Student: The target is a bacterial GIY-YIG nuclease family protein: MRTCYVYILSSQTRTLYVGVTSDLSRRMAEHRAKIGSRFAAKYNVTRLVHVESFDSISEAIIREKQIKGWRRSKKLALIRMHNPRWRDLADEP

The starting nanobody, numbered sequentially, is: EVQLVESGGGLVQPGGSLRLSCAASGRLSSNTIMGWFRQAPGKGRELVASIYRSLGITYYPDSVEGRFTISRDNAKRMVYLQMNSLRAEDTAVYYCAAISPANPGDYPDYWGQGTQVTVSS

Folding the sequences together gives this model.
Amino acid sequence: MRTCYVYILSSQTRTLYVGVTSDLSRRMAEHRAKIGSRFAAKYNVTRLVHVESFDSISEAIIREKQIKGWRRSKKLALIRMHNPRWRDLADEP
Amino acid sequence: EVQLVESGGGLVQPGGSLRLSCAASGRLSSNTIMGWFRQAPGKGRELVASIYRSLGITYYPDSVEGRFTISRDNAKRMVYLQMNSLRAEDTAVYYCAAISPANPGDYPDYWGQGTQVTVSS
């Protein structure tokens, strides 16, 4: 059994990036070091504002594609319902 | 279909404490966000605490941060709100809510019936 994560990163200007990973801690460290995504590095898109967990990679990939296809306003609504301050969830205890 | 039932409301003096409970039944995914909202007379519902079921990540607005604590027991399908240092402005009907990320909108998908909290000297 392998837990997989779909996540949304945000810049200070709320430019959004949607990704999927099987190792969230390592992936967040890579984004902070600007490794693994030129888009995230170029636009400083490193703040983890939303995360979802799944028991299978197939489910996670389907969800990632679904969220990527949403209009920006729907992605923002998803985040605002539980993280209206846009806090970095990677820094939560 | 999800059903939410709140309990623990009541009358309390300013500075007092109260613990609300929310029992959830039906289908809940691990990605469900549970929340407490309140509605004072003549006002809209406002979020006062939320918790991400799987990861335990919490959020509080400034008006209650440091005074209210949300927690969960996933095995018992319970969500709790510990309210300390209560003030008259905390008087409201408190609702448990479930936020499914499947089709996000402006409001949670499921609501309890509400429990009255009254802070009065």

Tutor: Every structure and binding effect discussed here is predicted rather than measured.

Student: Should I prioritize P101->K + A102->G when choosing binders to make?

Tutor: No, predicted binding falls. In the binder's CDR3, P101 rests against target E52 and hydrogen-bonds through its backbone to target R63, while A102 only grazes the target. The variant has no reliable placement; losing proline and adding glycine may loosen the loop.

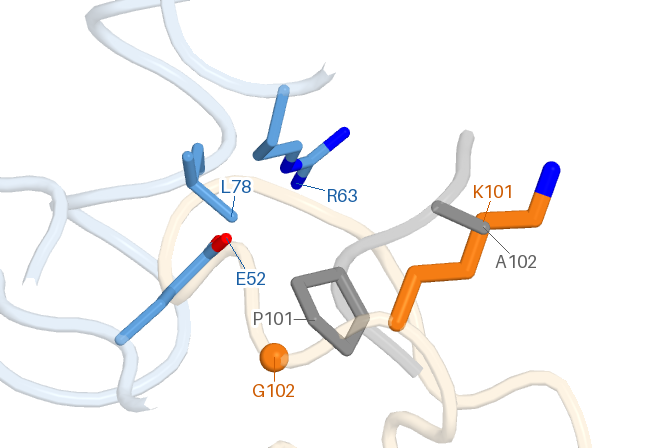
P101->K + A102->G overlaid on the baseline pose near target E52, R63 and L78, with old side chains gray, new ones orange and target residues blue. In every panel, a dashed line is a polar contact in that particular model; a bond that most other predictions lack is treated as absent in the text.

Student: Is N31->T + P101->W an upgrade?

Tutor: No, it's a predicted downgrade. N31 in CDR1 contacts target E52 and hydrogen-bonds to the backbone of target S53. The new contacts are uncertain, but threonine may miss that bond, or tryptophan may crowd proline's site.

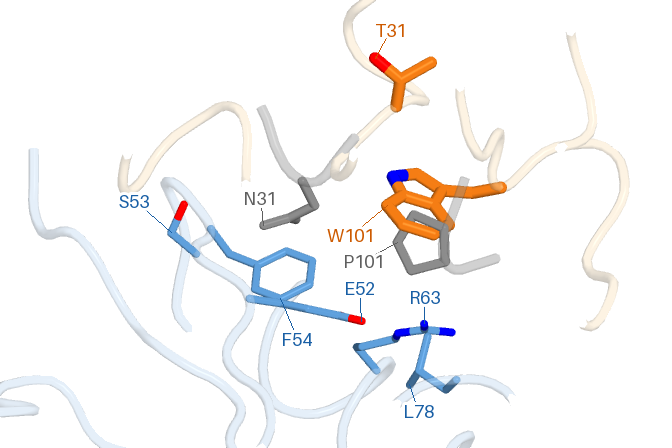
N31->T + P101->W overlaid on the baseline pose near target E52, S53 and R63.

Student: Following I33->D + P101->Y, how does the binder compare?

Tutor: It's expected to bind worse, with no clear docking position. Binder I33 lies against target H82, a contact that a short, charged aspartate may serve poorly. P101 also changes, so the blame can't be assigned.

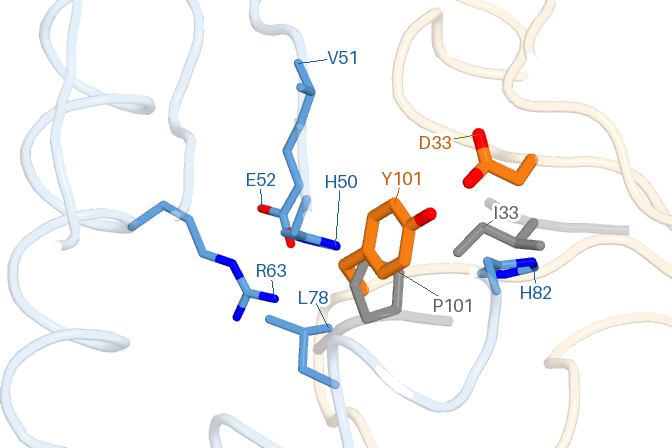
I33->D + P101->Y near target E52, R63 and H82.

Student: Does S50->W + I99->V deserve priority?

Tutor: No, modelled binding falls. Binder S50 just reaches target H82, and binder I99 leans on target M81. The variant's position is unresolved; tryptophan may be too large, or valine too short.

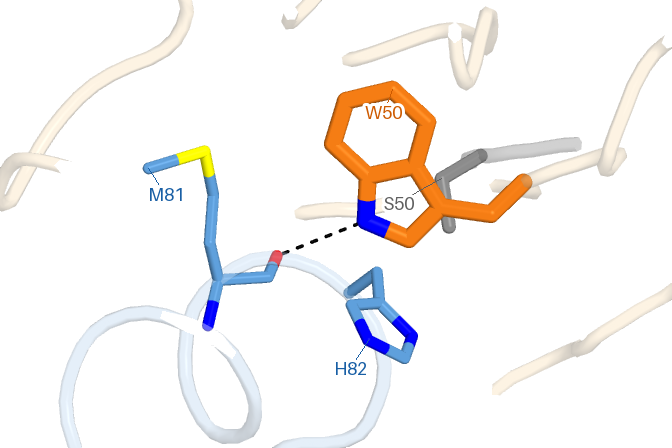
S50->W near target M81 and H82.

Student: Does Y52->D + I57->L improve on the baseline?

Tutor: No, it's a computed step down. Y52 in CDR2 covers target V51 and hydrogen-bonds to the backbone of target V51 and E52, while binder I57 makes only glancing contacts. No dependable complex emerges, perhaps because aspartate brings negative charge near target E52.

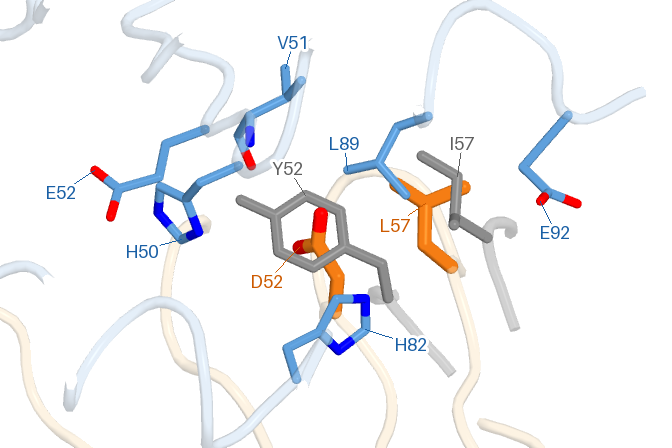
Y52->D + I57->L near target V51, E52 and L89.

Student: How does the binder fare after Y52->T + I99->P?

Tutor: Predicted binding is worse, so the starting design remains the baseline. The new arrangement is uncertain. Threonine probably can't span tyrosine's distance to the target backbone, and proline may distort CDR3 where it meets target M81.

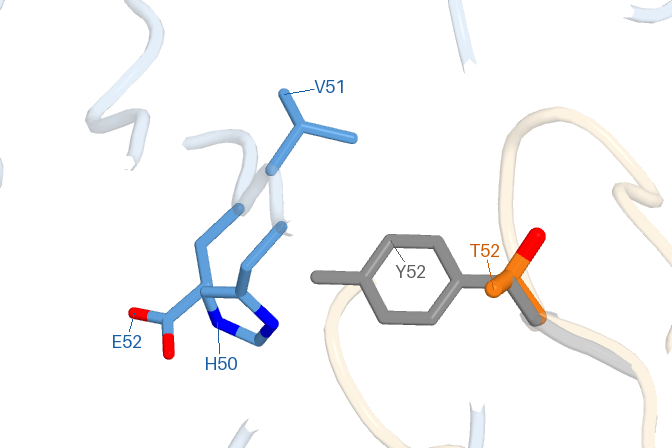
Y52->T overlaid on the baseline pose near target H50, V51 and E52.

Student: Should I prioritize Y52->T + Y107->G?

Tutor: Yes, predicted binding rises, and this becomes the baseline. Binder Y52's hydrogen bonds go, as does Y107's faint contact with target M81, and neither replacement touches the target steadily. Binder I33 gains target M81 and binder P104 gains target A77, but CDR3 loses contacts with target E52, K74 and M81. The contacts don't readily explain the gain. Still, Y52 appears dispensable, which casts suspicion on I99->P in the previous variant.

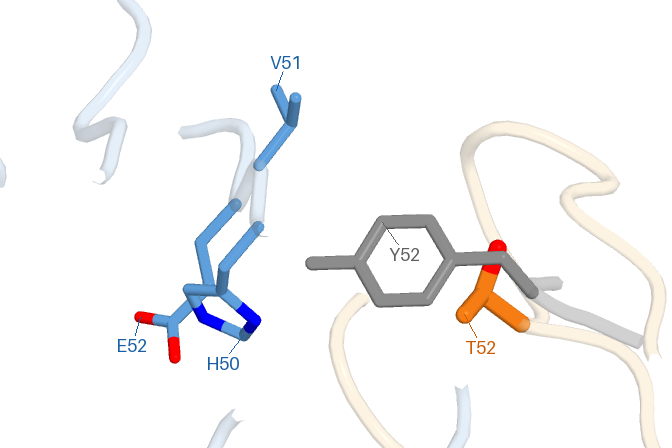
Y52->T near target H50, V51 and E52.

Student: Is Y59->E + G105->A an upgrade?

Tutor: No, it's a large predicted downgrade, without a trustworthy placement. Binder Y59 lies across target P84 and R85, while binder G105 skims target A77. Glutamate might pair with arginine, but it gives up the ring that probably suits the proline surface.

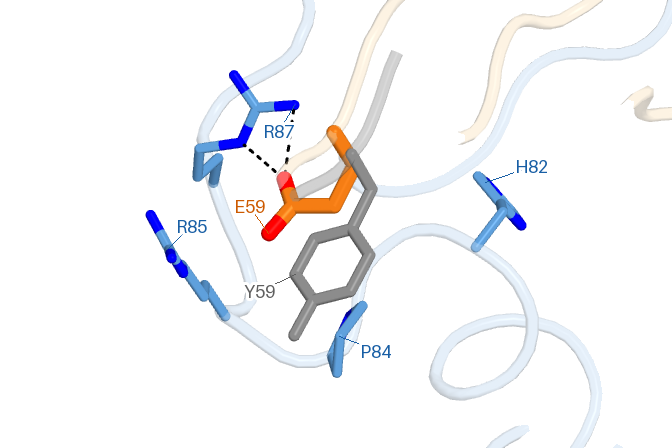
Y59->E near target H82, P84 and R85.

Student: Following S54->G + G105->L, how does binding compare?

Tutor: It's predicted to be comparable, so neither mutation is kept. Binder S54's hydrogen bond to target S53 disappears, the new leucine settles against target A77, and binder P101 regains target E52. Gains and losses may cancel.

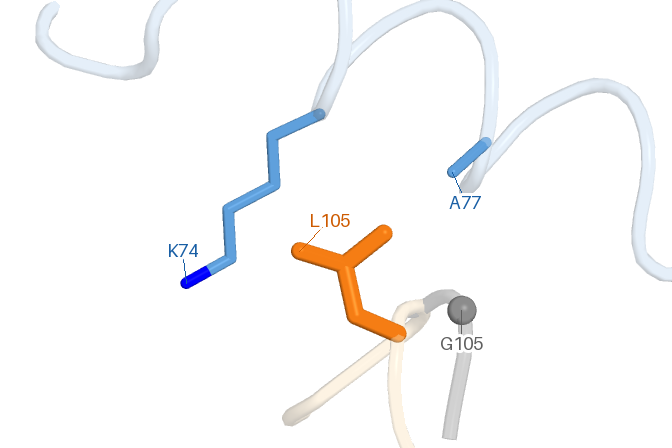
G105->L near target K74 and A77.

Student: Is N31->L + I33->Y worth prioritizing?

Tutor: No, expected binding falls sharply, and the binder finds no clear position. Leucine lacks the amide that binder N31 offers the backbone of target S53. Tyrosine may also be too bulky where binder I33 meets target M81 and H82.

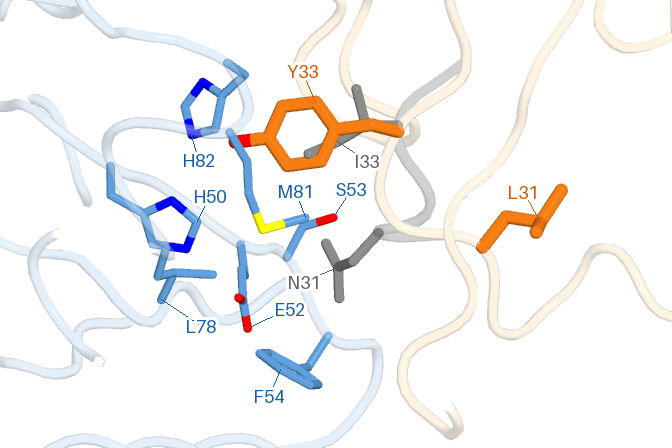
N31->L + I33->Y overlaid on the baseline pose near target S53, M81 and H82.

Student: Would N31->K + G105->N be a step up?

Tutor: No, it's a big step down in the predictions, with the new contacts unresolved. Binder position 105 accepts leucine beside target A77, so the likelier cause is losing binder N31's fit against target E52 and S53, even though lysine could complement the glutamate's charge.

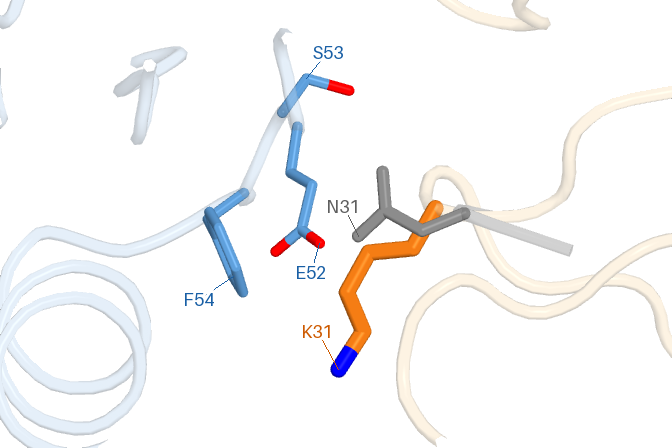
N31->K near target E52, S53 and F54.

Student: Where does P101->L + A102->G leave the binder?

Tutor: Its modelled binding is far worse, with no settled pose. Binder P101's backbone bonds to target R63, and A102 brushes target R63 and W70. Leucine could make a backbone bond too, so the problem may be loop shape.

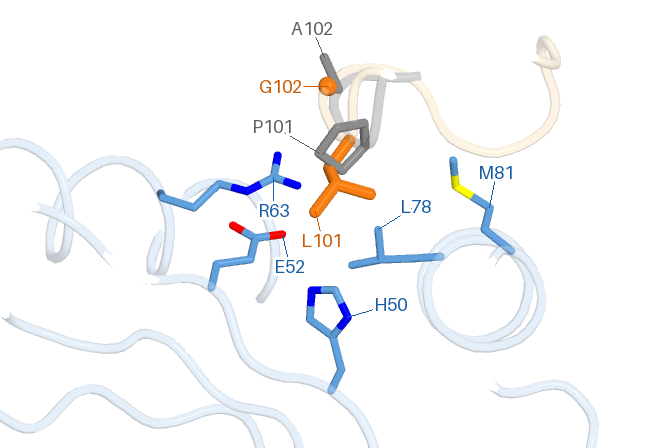
P101->L + A102->G near target E52, R63 and L78.

Student: Should S54->D + D106->R be a priority?

Tutor: Yes, predicted binding rises greatly, making this the baseline. Binder D54 keeps serine's hydrogen bond to target S53 and also nestles against that residue. Binder S30 takes over N31's bond to the target S53 backbone, while N31 now bonds to target E52 and touches target F54. Binder I33 loses target M81.

A better fit along this target strand may explain the gain. Binder position 106 has no steady contact before or after, but its charge reversal could matter, so neither mutation gets sole credit.

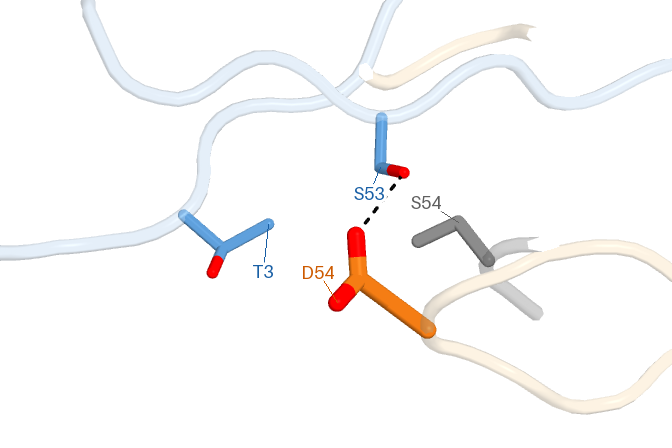
S54->D near target T3 and S53.

Student: Is S30->Y + L55->D an upgrade?

Tutor: No, it's a severe computed downgrade, with no credible docking. Tyrosine may disrupt binder S30's hydrogen bonds to target S53. Binder L55 sits on target Y5 and V51, a largely nonpolar patch where burying aspartate is probably costly.

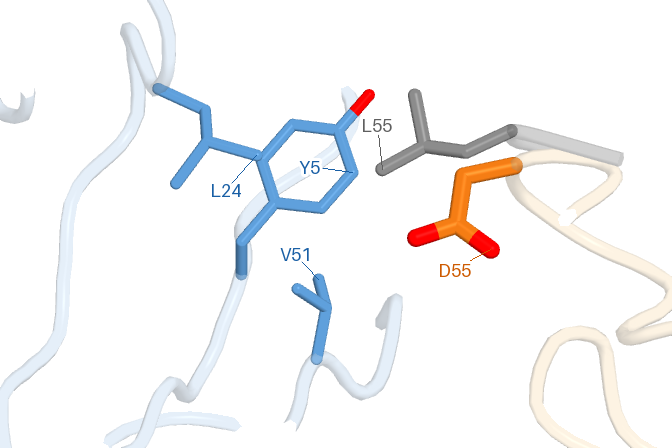
L55->D overlaid on the baseline pose near target Y5, L24 and V51.

Student: After N31->I + Y59->M, how does the binder compare?

Tutor: It's expected to bind far worse, and its placement is uncertain. Isoleucine can't reproduce binder N31's hydrogen bond to target E52. Flexible methionine may also be a poor substitute for binder Y59's flat ring against target H82 and P84.

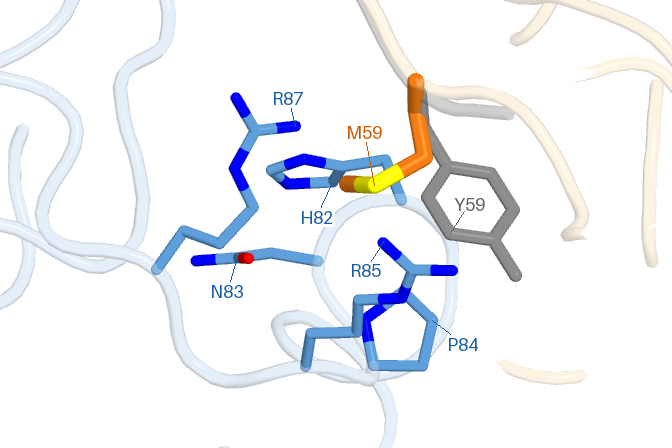
Y59->M near target H82, P84 and R85.

Student: Should I prioritize S50->R + P104->S?

Tutor: No, predicted binding drops steeply. In this baseline, binder S50 hydrogen-bonds to target H82, and binder P104 tucks among target W70, K74, A77, L78 and M81. The variant's contacts are unclear, but arginine may overfill the first site, and serine may underfill the second.

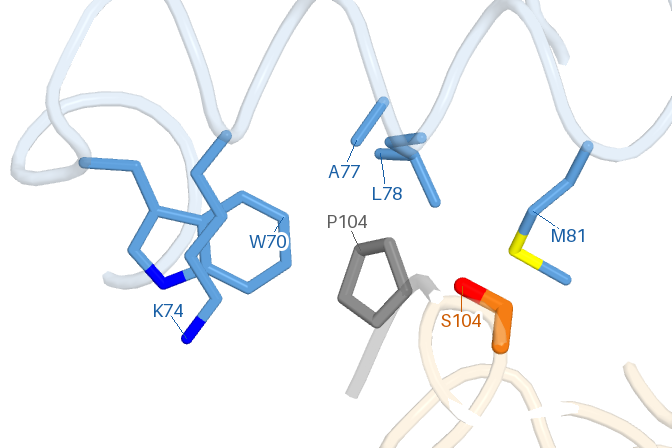
P104->S overlaid on the baseline pose near target W70, K74, A77, L78 and M81.

Student: Does I57->L + Y59->F beat the baseline?

Tutor: No, it's a large predicted downgrade. Binder I57 presses on target V51 and L89, with a backbone hydrogen bond to target H82; leucine only grazes that pair and loses the bond. Binder F59 keeps target H82 and P84 and adds R85, while binder P101 loses target M81. This suggests that branching matters at position 57, although tyrosine's missing hydroxyl could contribute.

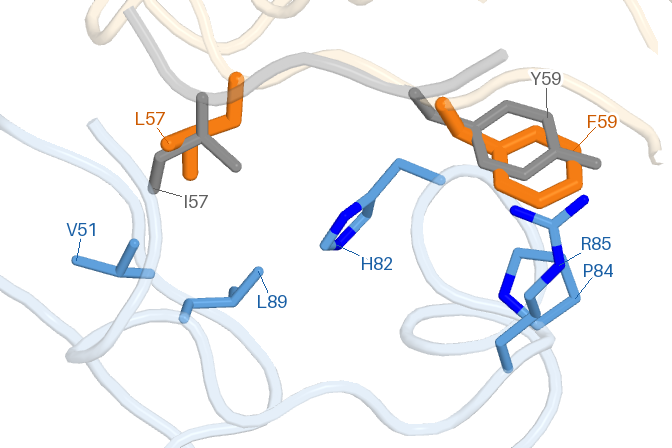
I57->L + Y59->F near target V51, H82, P84 and L89.

Student: Which design is best overall?

Tutor: The one carrying Y52->T + S54->D + D106->R + Y107->G, with a confidently modelled interface and far better predicted binding than the start: EVQLVESGGGLVQPGGSLRLSCAASGRLSSNTIMGWFRQAPGKGRELVASITRDLGITYYPDSVEGRFTISRDNAKRMVYLQMNSLRAEDTAVYYCAAISPANPGRGPDYWGQGTQVTVSS

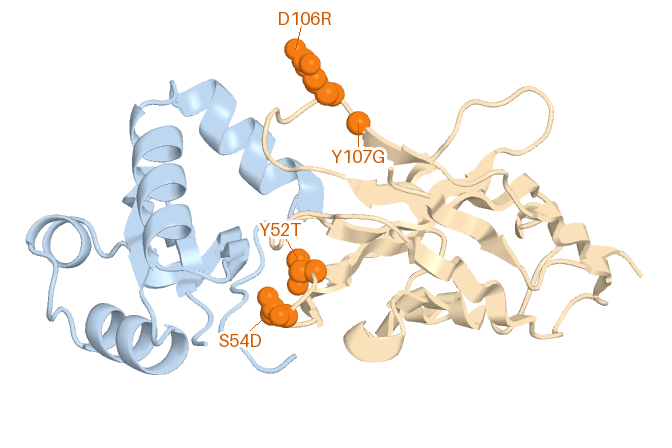
The final complex, with the target pale blue, the binder pale orange and side chains that differ from the start as orange spheres.

Student: What does this target want from a binder?

Tutor: The predictions favor short polar side chains along target E52 and S53, supplied by binder S30, N31 and D54. They favor nonpolar ones nearby: binder L55 on target Y5 and V51, and binder I57 on target V51 and L89. Target H82 is surrounded by binder I33, S50, T52 and the ring of Y59. In CDR3, I99 meets target M81, while the prolines at 101 and 104 engage the target's helices. Binder R53 forms a salt bridge with target D55, as binder D62 and E65 do with target R85, though no variant tests these.

Because the mutations come in pairs, warnings about single positions are inferences. The predictions argue against replacing binder N31, Y59, P101 or P104, adding bulk at 33 or 50, or putting charge on the nonpolar contacts. Even a swap as mild as I57->L deserves caution.